# Substitutions in a minibinder against a bacterial pyridoxamine 5'-phosphate oxidase domain protein

The target is a bacterial pyridoxamine 5'-phosphate oxidase N-terminal domain-containing protein, possibly just one domain of it.

Target sequence: MDYTVNSSGASITPLAALPFAPLGGQPGFDAEALDSFLADTRIATFTYVRKDGRPNAAPLWYTYRDGVMLFVVSTGSDKHRALQRDDRVCVSVQDERPPYRAVIVDGRVELVDLGTDGTLSKAMAVKYFGKLGAAEYDKISAADREATGQTLIRLVPERVKGFDNTKAINKALLGFVRLRDRLPIPRRWL

Starting 66-residue minibinder: DDDDDDADYIARKKRYQRAKKAFSRAFKRHEKRGGDPKDDPEFMEALREFLRQARDLFQSDSRRRR

The predicted pose of the binder on its target:
Amino acid sequence: MDYTVNSSGASITPLAALPFAPLGGQPGFDAEALDSFLADTRIATFTYVRKDGRPNAAPLWYTYRDGVMLFVVSTGSDKHRALQRDDRVCVSVQDERPPYRAVIVDGRVELVDLGTDGTLSKAMAVKYFGKLGAAEYDKISAADREATGQTLIRLVPERVKGFDNTKAINKALLGFVRLRDRLPIPRRWL
Amino acid sequence: DDDDDDADYIARKKRYQRAKKAFSRAFKRHEKRGGDPKDDPEFMEALREFLRQARDLFQSDSRRRR
């Protein structure tokens, strides 16, 4: 299965092909930096619309192929049913430590029934846990996958925004490290 | 409703954090024992529990009402 091609046979627009909207006067990502950032092992915050119209957010694993963010959920799960009702999403991926980077994508999703095919789910487990962890993950997941099946979520992006502070912060970070090392302050206070 | 997972999310996150800490401790004990990780039952059980909680938090949805 080609996970990045829509039902009409056209490829989903790669995220790096969209104009990047820098936020807060900070530098944005260029295409190569964006692809590299999203290809790393990271957790996405996946925001979607609840039945009552309120937003809900959850952390999700993803994989990044051909410029497209892909997610897998159990068929019939809360997220799957919510996305069948309203396919609008906002997906955020960020660094948790300086220098801070964030990519935020507004878009919609396409849902594809994977049935009991665990190929993508296994590849994602190798990404997050390595080979030993992925083998054990498959064992603990197989019964649920056989009973309920899995659904692929393909992010169809409409807008990509965020910031990449690596270029702006290197000198300030170095200065902070040098100053911190000279201060007689216990590390727990920093 | 199918969308309601507020209390379930907090509980899943706490279980994940607990399982992660338990796995980290089991990993350090395995390093001291040595040998193939697959032949270390304490390590393998902690790994499986960590993976269950990680799946619940990062790939699976909230638990369905029963």

The site includes a target helical stretch spanning F129 to D144, a patch around P59 and W61, and a largely polar segment from V72 to K79. All structures and outcomes here are computed, with no affinity measurements behind them. Each design alters the incumbent, the best binder so far, and is compared with it.

## M44N, L47F, R55Q, L57W

Binder M44 and L47 rest on target E136, R55 salt-bridges target D144, and L57 grazes target P59. How do M44N, L47F, R55Q and L57W fare?

Result: The design underperforms in silico, without a reliable pose. Losing arginine's charge or crowding the interface with aromatic rings could be responsible.

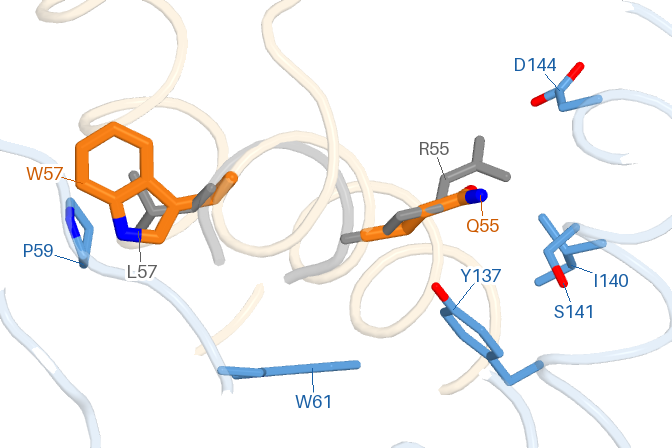
R55Q and L57W near target P59, Y137 and D144, with old side chains gray, new ones orange and target residues blue. In every panel, a dashed line is a polar contact in that particular model; the text counts only contacts that most of the models share.

## D3L, D61N, R64Q

Binder D61 salt-bridges target K79 but lies near the like-charged D78, which binder D3 brushes; R64 has no steady partner. What follows from D3L, D61N and R64Q?

Result: Predicted binding is essentially unchanged, and the incumbent stays. N61 hydrogen-bonds to target S74, while L3 and Q64 contact target D78. Relief from repulsion may offset the lost salt bridge.

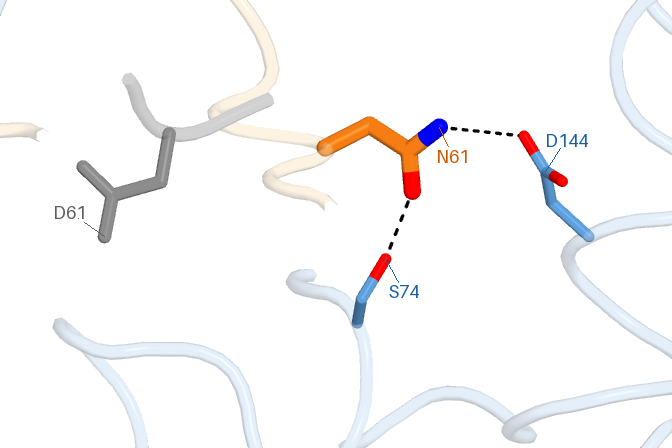
D61N near target S74 and D144, with the old binder laid onto the new pose.

## D3E, D4E, Q59H, S60D

Binder Q59 hydrogen-bonds to target S121 and Y137, S60 skims target S74, and D3 and D4 contribute little contact. What do D3E, D4E, Q59H and S60D do?

Result: This design ranks higher and becomes the incumbent. H59 packs against target W61, V72 and V73 and hydrogen-bonds to S74. D60 salt-bridges target K79 and hydrogen-bonds to S74, S77 and the K79 backbone. The glutamates scarcely engage, so this network probably explains the gain, though no substitution is isolated.

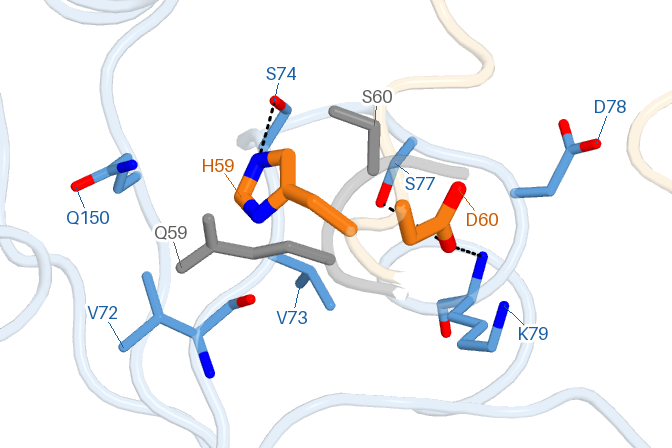
Q59H and S60D beside target V72, V73, S74, S77 and K79.

## F43Y, D60W

Binder F43 grazes target L132, and D60 pairs with target K79. Where do F43Y and D60W leave the design?

Result: Predicted binding is reduced, and the pose is uncertain. Tryptophan is bulky and cannot supply aspartate's salt bridge, a likely cause, although F43Y may contribute.

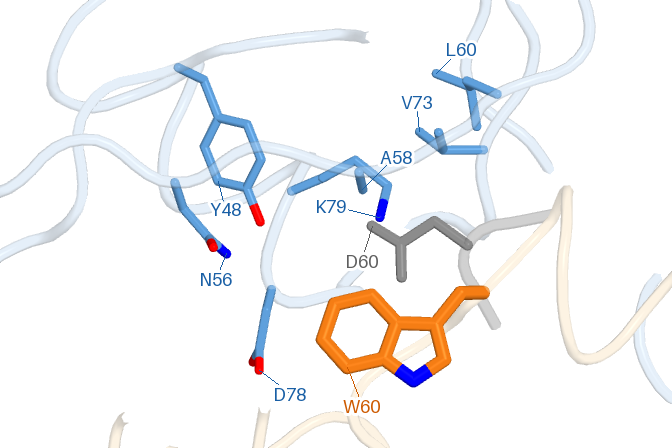
D60W among target L60, V73, D78 and K79.

## K20R, F23M, L51Y, R64E

Binder L51 nestles among target F129, G133, E136, Y137 and I140. Binder K20 and F23 touch target W189, and R64 brushes target D144. What about K20R, F23M, L51Y and R64E?

Result: The design ranks far lower, with no dependable placement. Tyrosine may be too large for leucine's niche, and E64 could repel target D144.

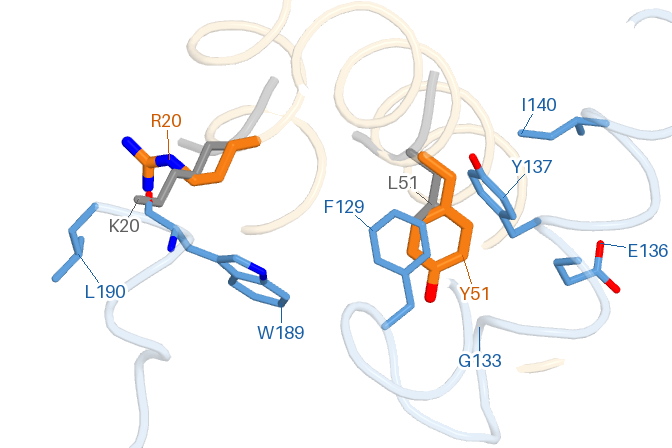
L51Y and K20R with target F129, G133, Y137 and W189.

## D1Y, K28E, R48L, D61Y

Binder R48 salt-bridges target E136, D61 now hydrogen-bonds to target S74, D1 skims target D78 and R81, and K28 is unengaged. How do D1Y, K28E, R48L and D61Y compare?

Result: They underperform badly in silico, leaving the binding mode unresolved. Leucine cannot pair with the target's glutamate, and tyrosine may crowd the binder's loop.

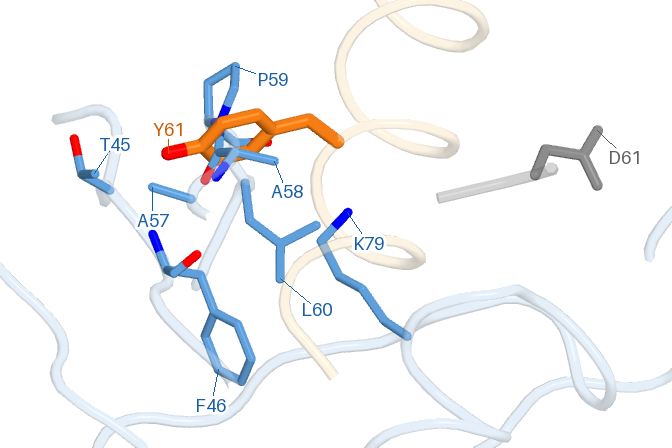
D61Y near target P59, L60 and K79, with the variant laid onto the earlier pose.

## L57I, F58T, S62D

Binder F58 covers target I43, P59 and W61, L57 grazes target P59, and S62 hydrogen-bonds to target D78. What happens with L57I, F58T and S62D?

Result: The design ranks lower and yields no trustworthy pose. Threonine probably leaves the hydrophobic patch underfilled, while D62 could repel target D78.

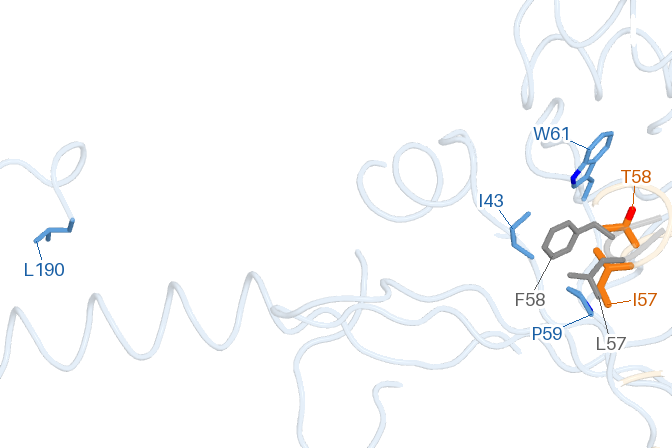
F58T and L57I near target I43, P59 and W61.

## A54S, S62I

Binder A54 sits against target W61, and S62 hydrogen-bonds to target D78. What is the effect of A54S and S62I?

Result: Predicted binding is improved, and both substitutions carry forward. S54 keeps target W61 and reaches F129, I62 packs on target G76 and T148, and binder R55 gains a hydrogen bond to target Y137. The added packing plausibly outweighs serine's lost hydrogen bond.

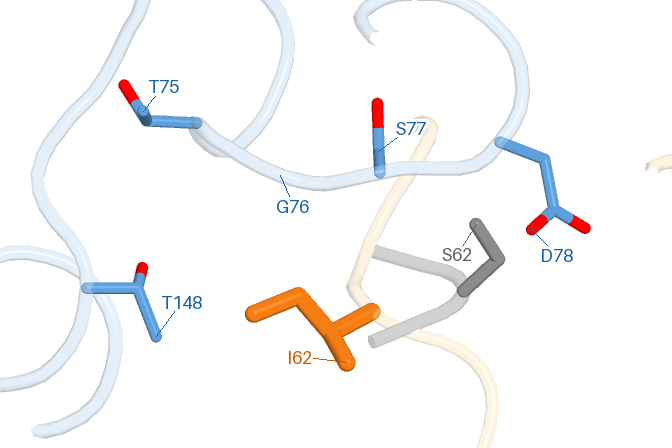
S62I beside target G76, D78 and T148.

## F27I, D60Y, D61E

Binder D60 engages target S74, S77 and K79, D61 bonds to target S74, and F27 has no lasting contact. How do F27I, D60Y and D61E perform?

Result: Predicted binding is sharply reduced, with no credible pose. As with tryptophan, an aromatic ring at position 60 probably disrupts the polar network.

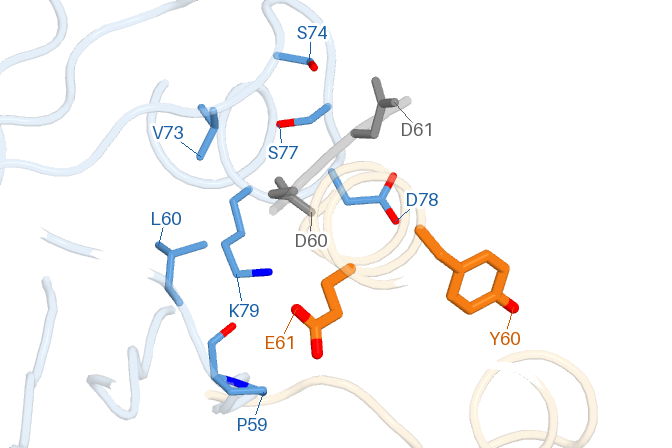
D60Y and D61E near target S74, S77 and K79, with the variant laid onto the earlier pose.

## K20Q, S54K, D60R, D61N

Binder S54 lies against target W61 and F129, D60 pairs with target K79, D61 bonds to target S74, and K20 is now free. What comes of K20Q, S54K, D60R and D61N?

Result: The design falls far down the ranking and cannot be placed reliably. Arginine would face the like-charged target K79, and lysine may not fit against the aromatic rings. D61N, tolerated earlier, is a less likely cause.

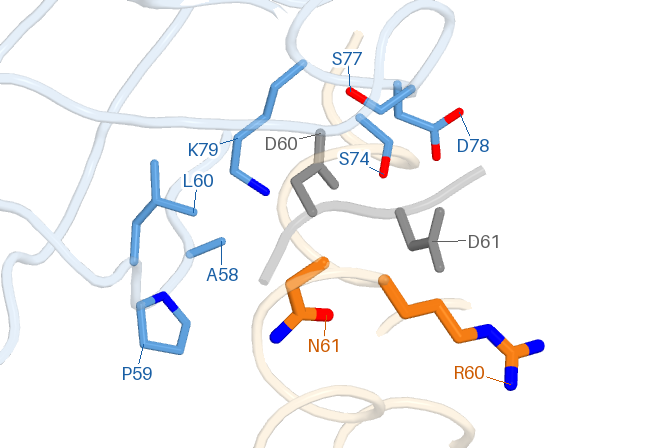
D60R and D61N near target S74, D78 and K79, with the variant laid onto the earlier pose.

## E3Q, S24T

Binder E3 salt-bridges target R50 in the incumbent, while S24 has no steady partner. Do E3Q and S24T matter?

Result: The design ranks about level and is not kept. Q3 loses the salt bridge and T24 only brushes target W189, suggesting that this charge pair adds little.

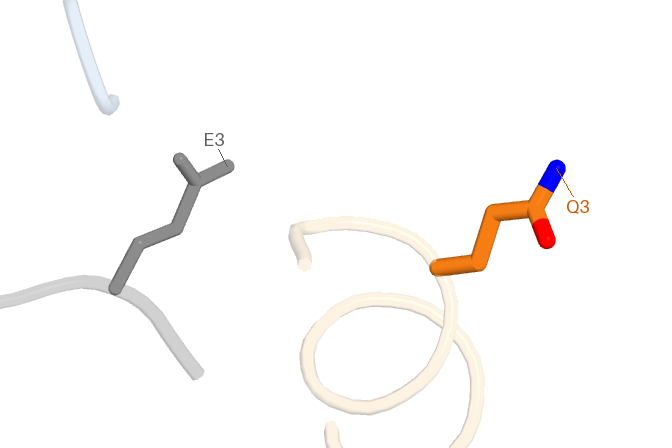
E3Q, with the old binder laid onto the new pose and no target residue close enough to draw.

## F27A, D61P, R64K

Binder D61 bonds to target S74 but sits near the like-charged D144; F27 and R64 make no steady contact. How do F27A, D61P and R64K fare?

Result: The design outperforms the incumbent in silico by a wide margin and replaces it. P61 only skims target S74 and S77, and A27 and K64 stay unengaged. Binder H59 gains a hydrogen bond to the target's S74 backbone, while R55 loses its bond to target Y137. Proline may stiffen the loop and remove repulsion, but its share of the gain is unknown.

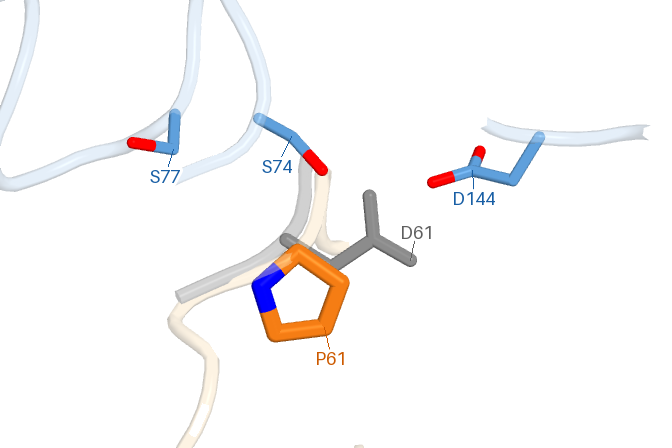
D61P beside target S74, S77 and D144.

## I10E, K14Q

Binder I10 and K14, in the first helix, have no lasting target contact. What changes with I10E and K14Q?

Result: Predicted binding holds roughly steady, and the incumbent remains. Neither new residue engages the target, which probably explains the tolerance.

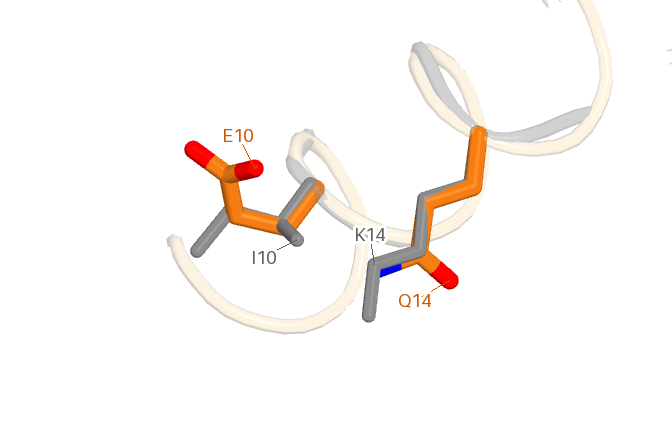
I10E and K14Q, with no target residue close enough to draw.

## R48H, L51M, R65Y

Binder R48 and R65 salt-bridge target E136 and D78 respectively, and L51 packs between target F129 and Y137. How do R48H, L51M and R65Y rank?

Result: They rank lower. H48 hydrogen-bonds to target E136, both H48 and M51 reach target I140, and Y65 disengages as binder R63 takes over target D78. Binder P37, K38 and L47 all lose target L132. That loss and the missing E136 salt bridge may explain the decline.

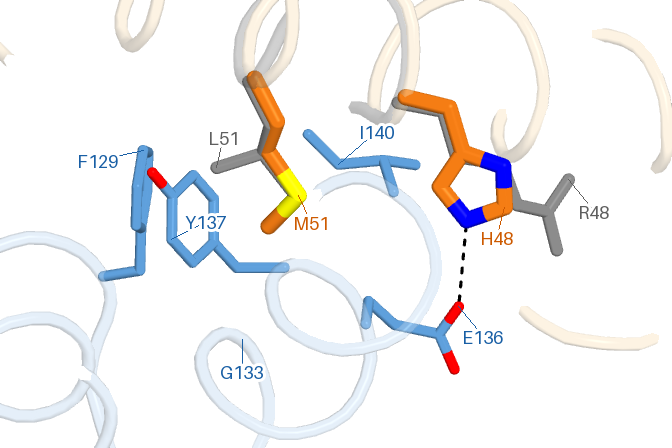
L51M and R48H against target F129, E136, Y137 and I140.

## D5T, R12K, K32A

Binder D5, R12 and K32 all lack steady target partners. What do D5T, R12K and K32A bring?

Result: Predicted binding is improved, making this the incumbent. None of the new residues engages the target. Elsewhere, binder R63 gains a salt bridge to target D78 and S54 loses target F129. The contacts do not clearly explain the gain.

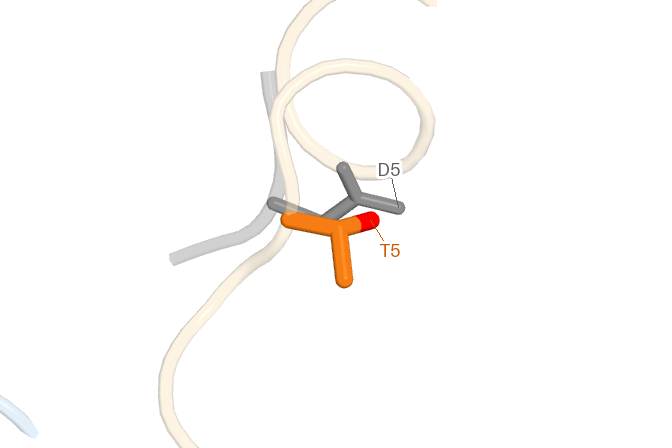
D5T, with no target residue close enough to draw.

## The final design

The best design overall ranks far above the start and has a confidently predicted interface. It carries D3E, D4E, D5T, R12K, F27A, K32A, A54S, Q59H, S60D, D61P, S62I and R64K.

Final sequence: DDEETDADYIAKKKRYQRAKKAFSRAAKRHEARGGDPKDDPEFMEALREFLRQSRDLFHDPIRKRR

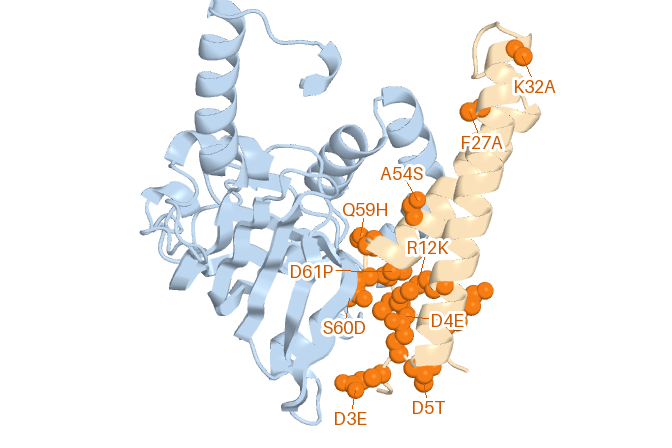
The final complex, with the target pale blue, the binder pale orange and side chains that differ from the start as orange spheres.

## What does this target want from a binder?

The predictions favor a hydrophobic helix face flanked by arginines, though substitutions came in groups, so individual preferences are inferred. Binder M44, L47, F50 and L51 cover the target helix from F129 to Y137, while R48 and R55 pair with target E136 and D144. A small residue at binder position 54 and phenylalanine at 58 suit target W61.

In the following binder loop, the models favor histidine at 59 against target V72 to S74, aspartate at 60 facing target K79, proline at 61, and isoleucine at 62 against target G76 and T148.

They disfavor aromatic or positive residues at binder position 60, extra bulk at 51, lysine at 54, a small residue at 58, and giving up either helix arginine.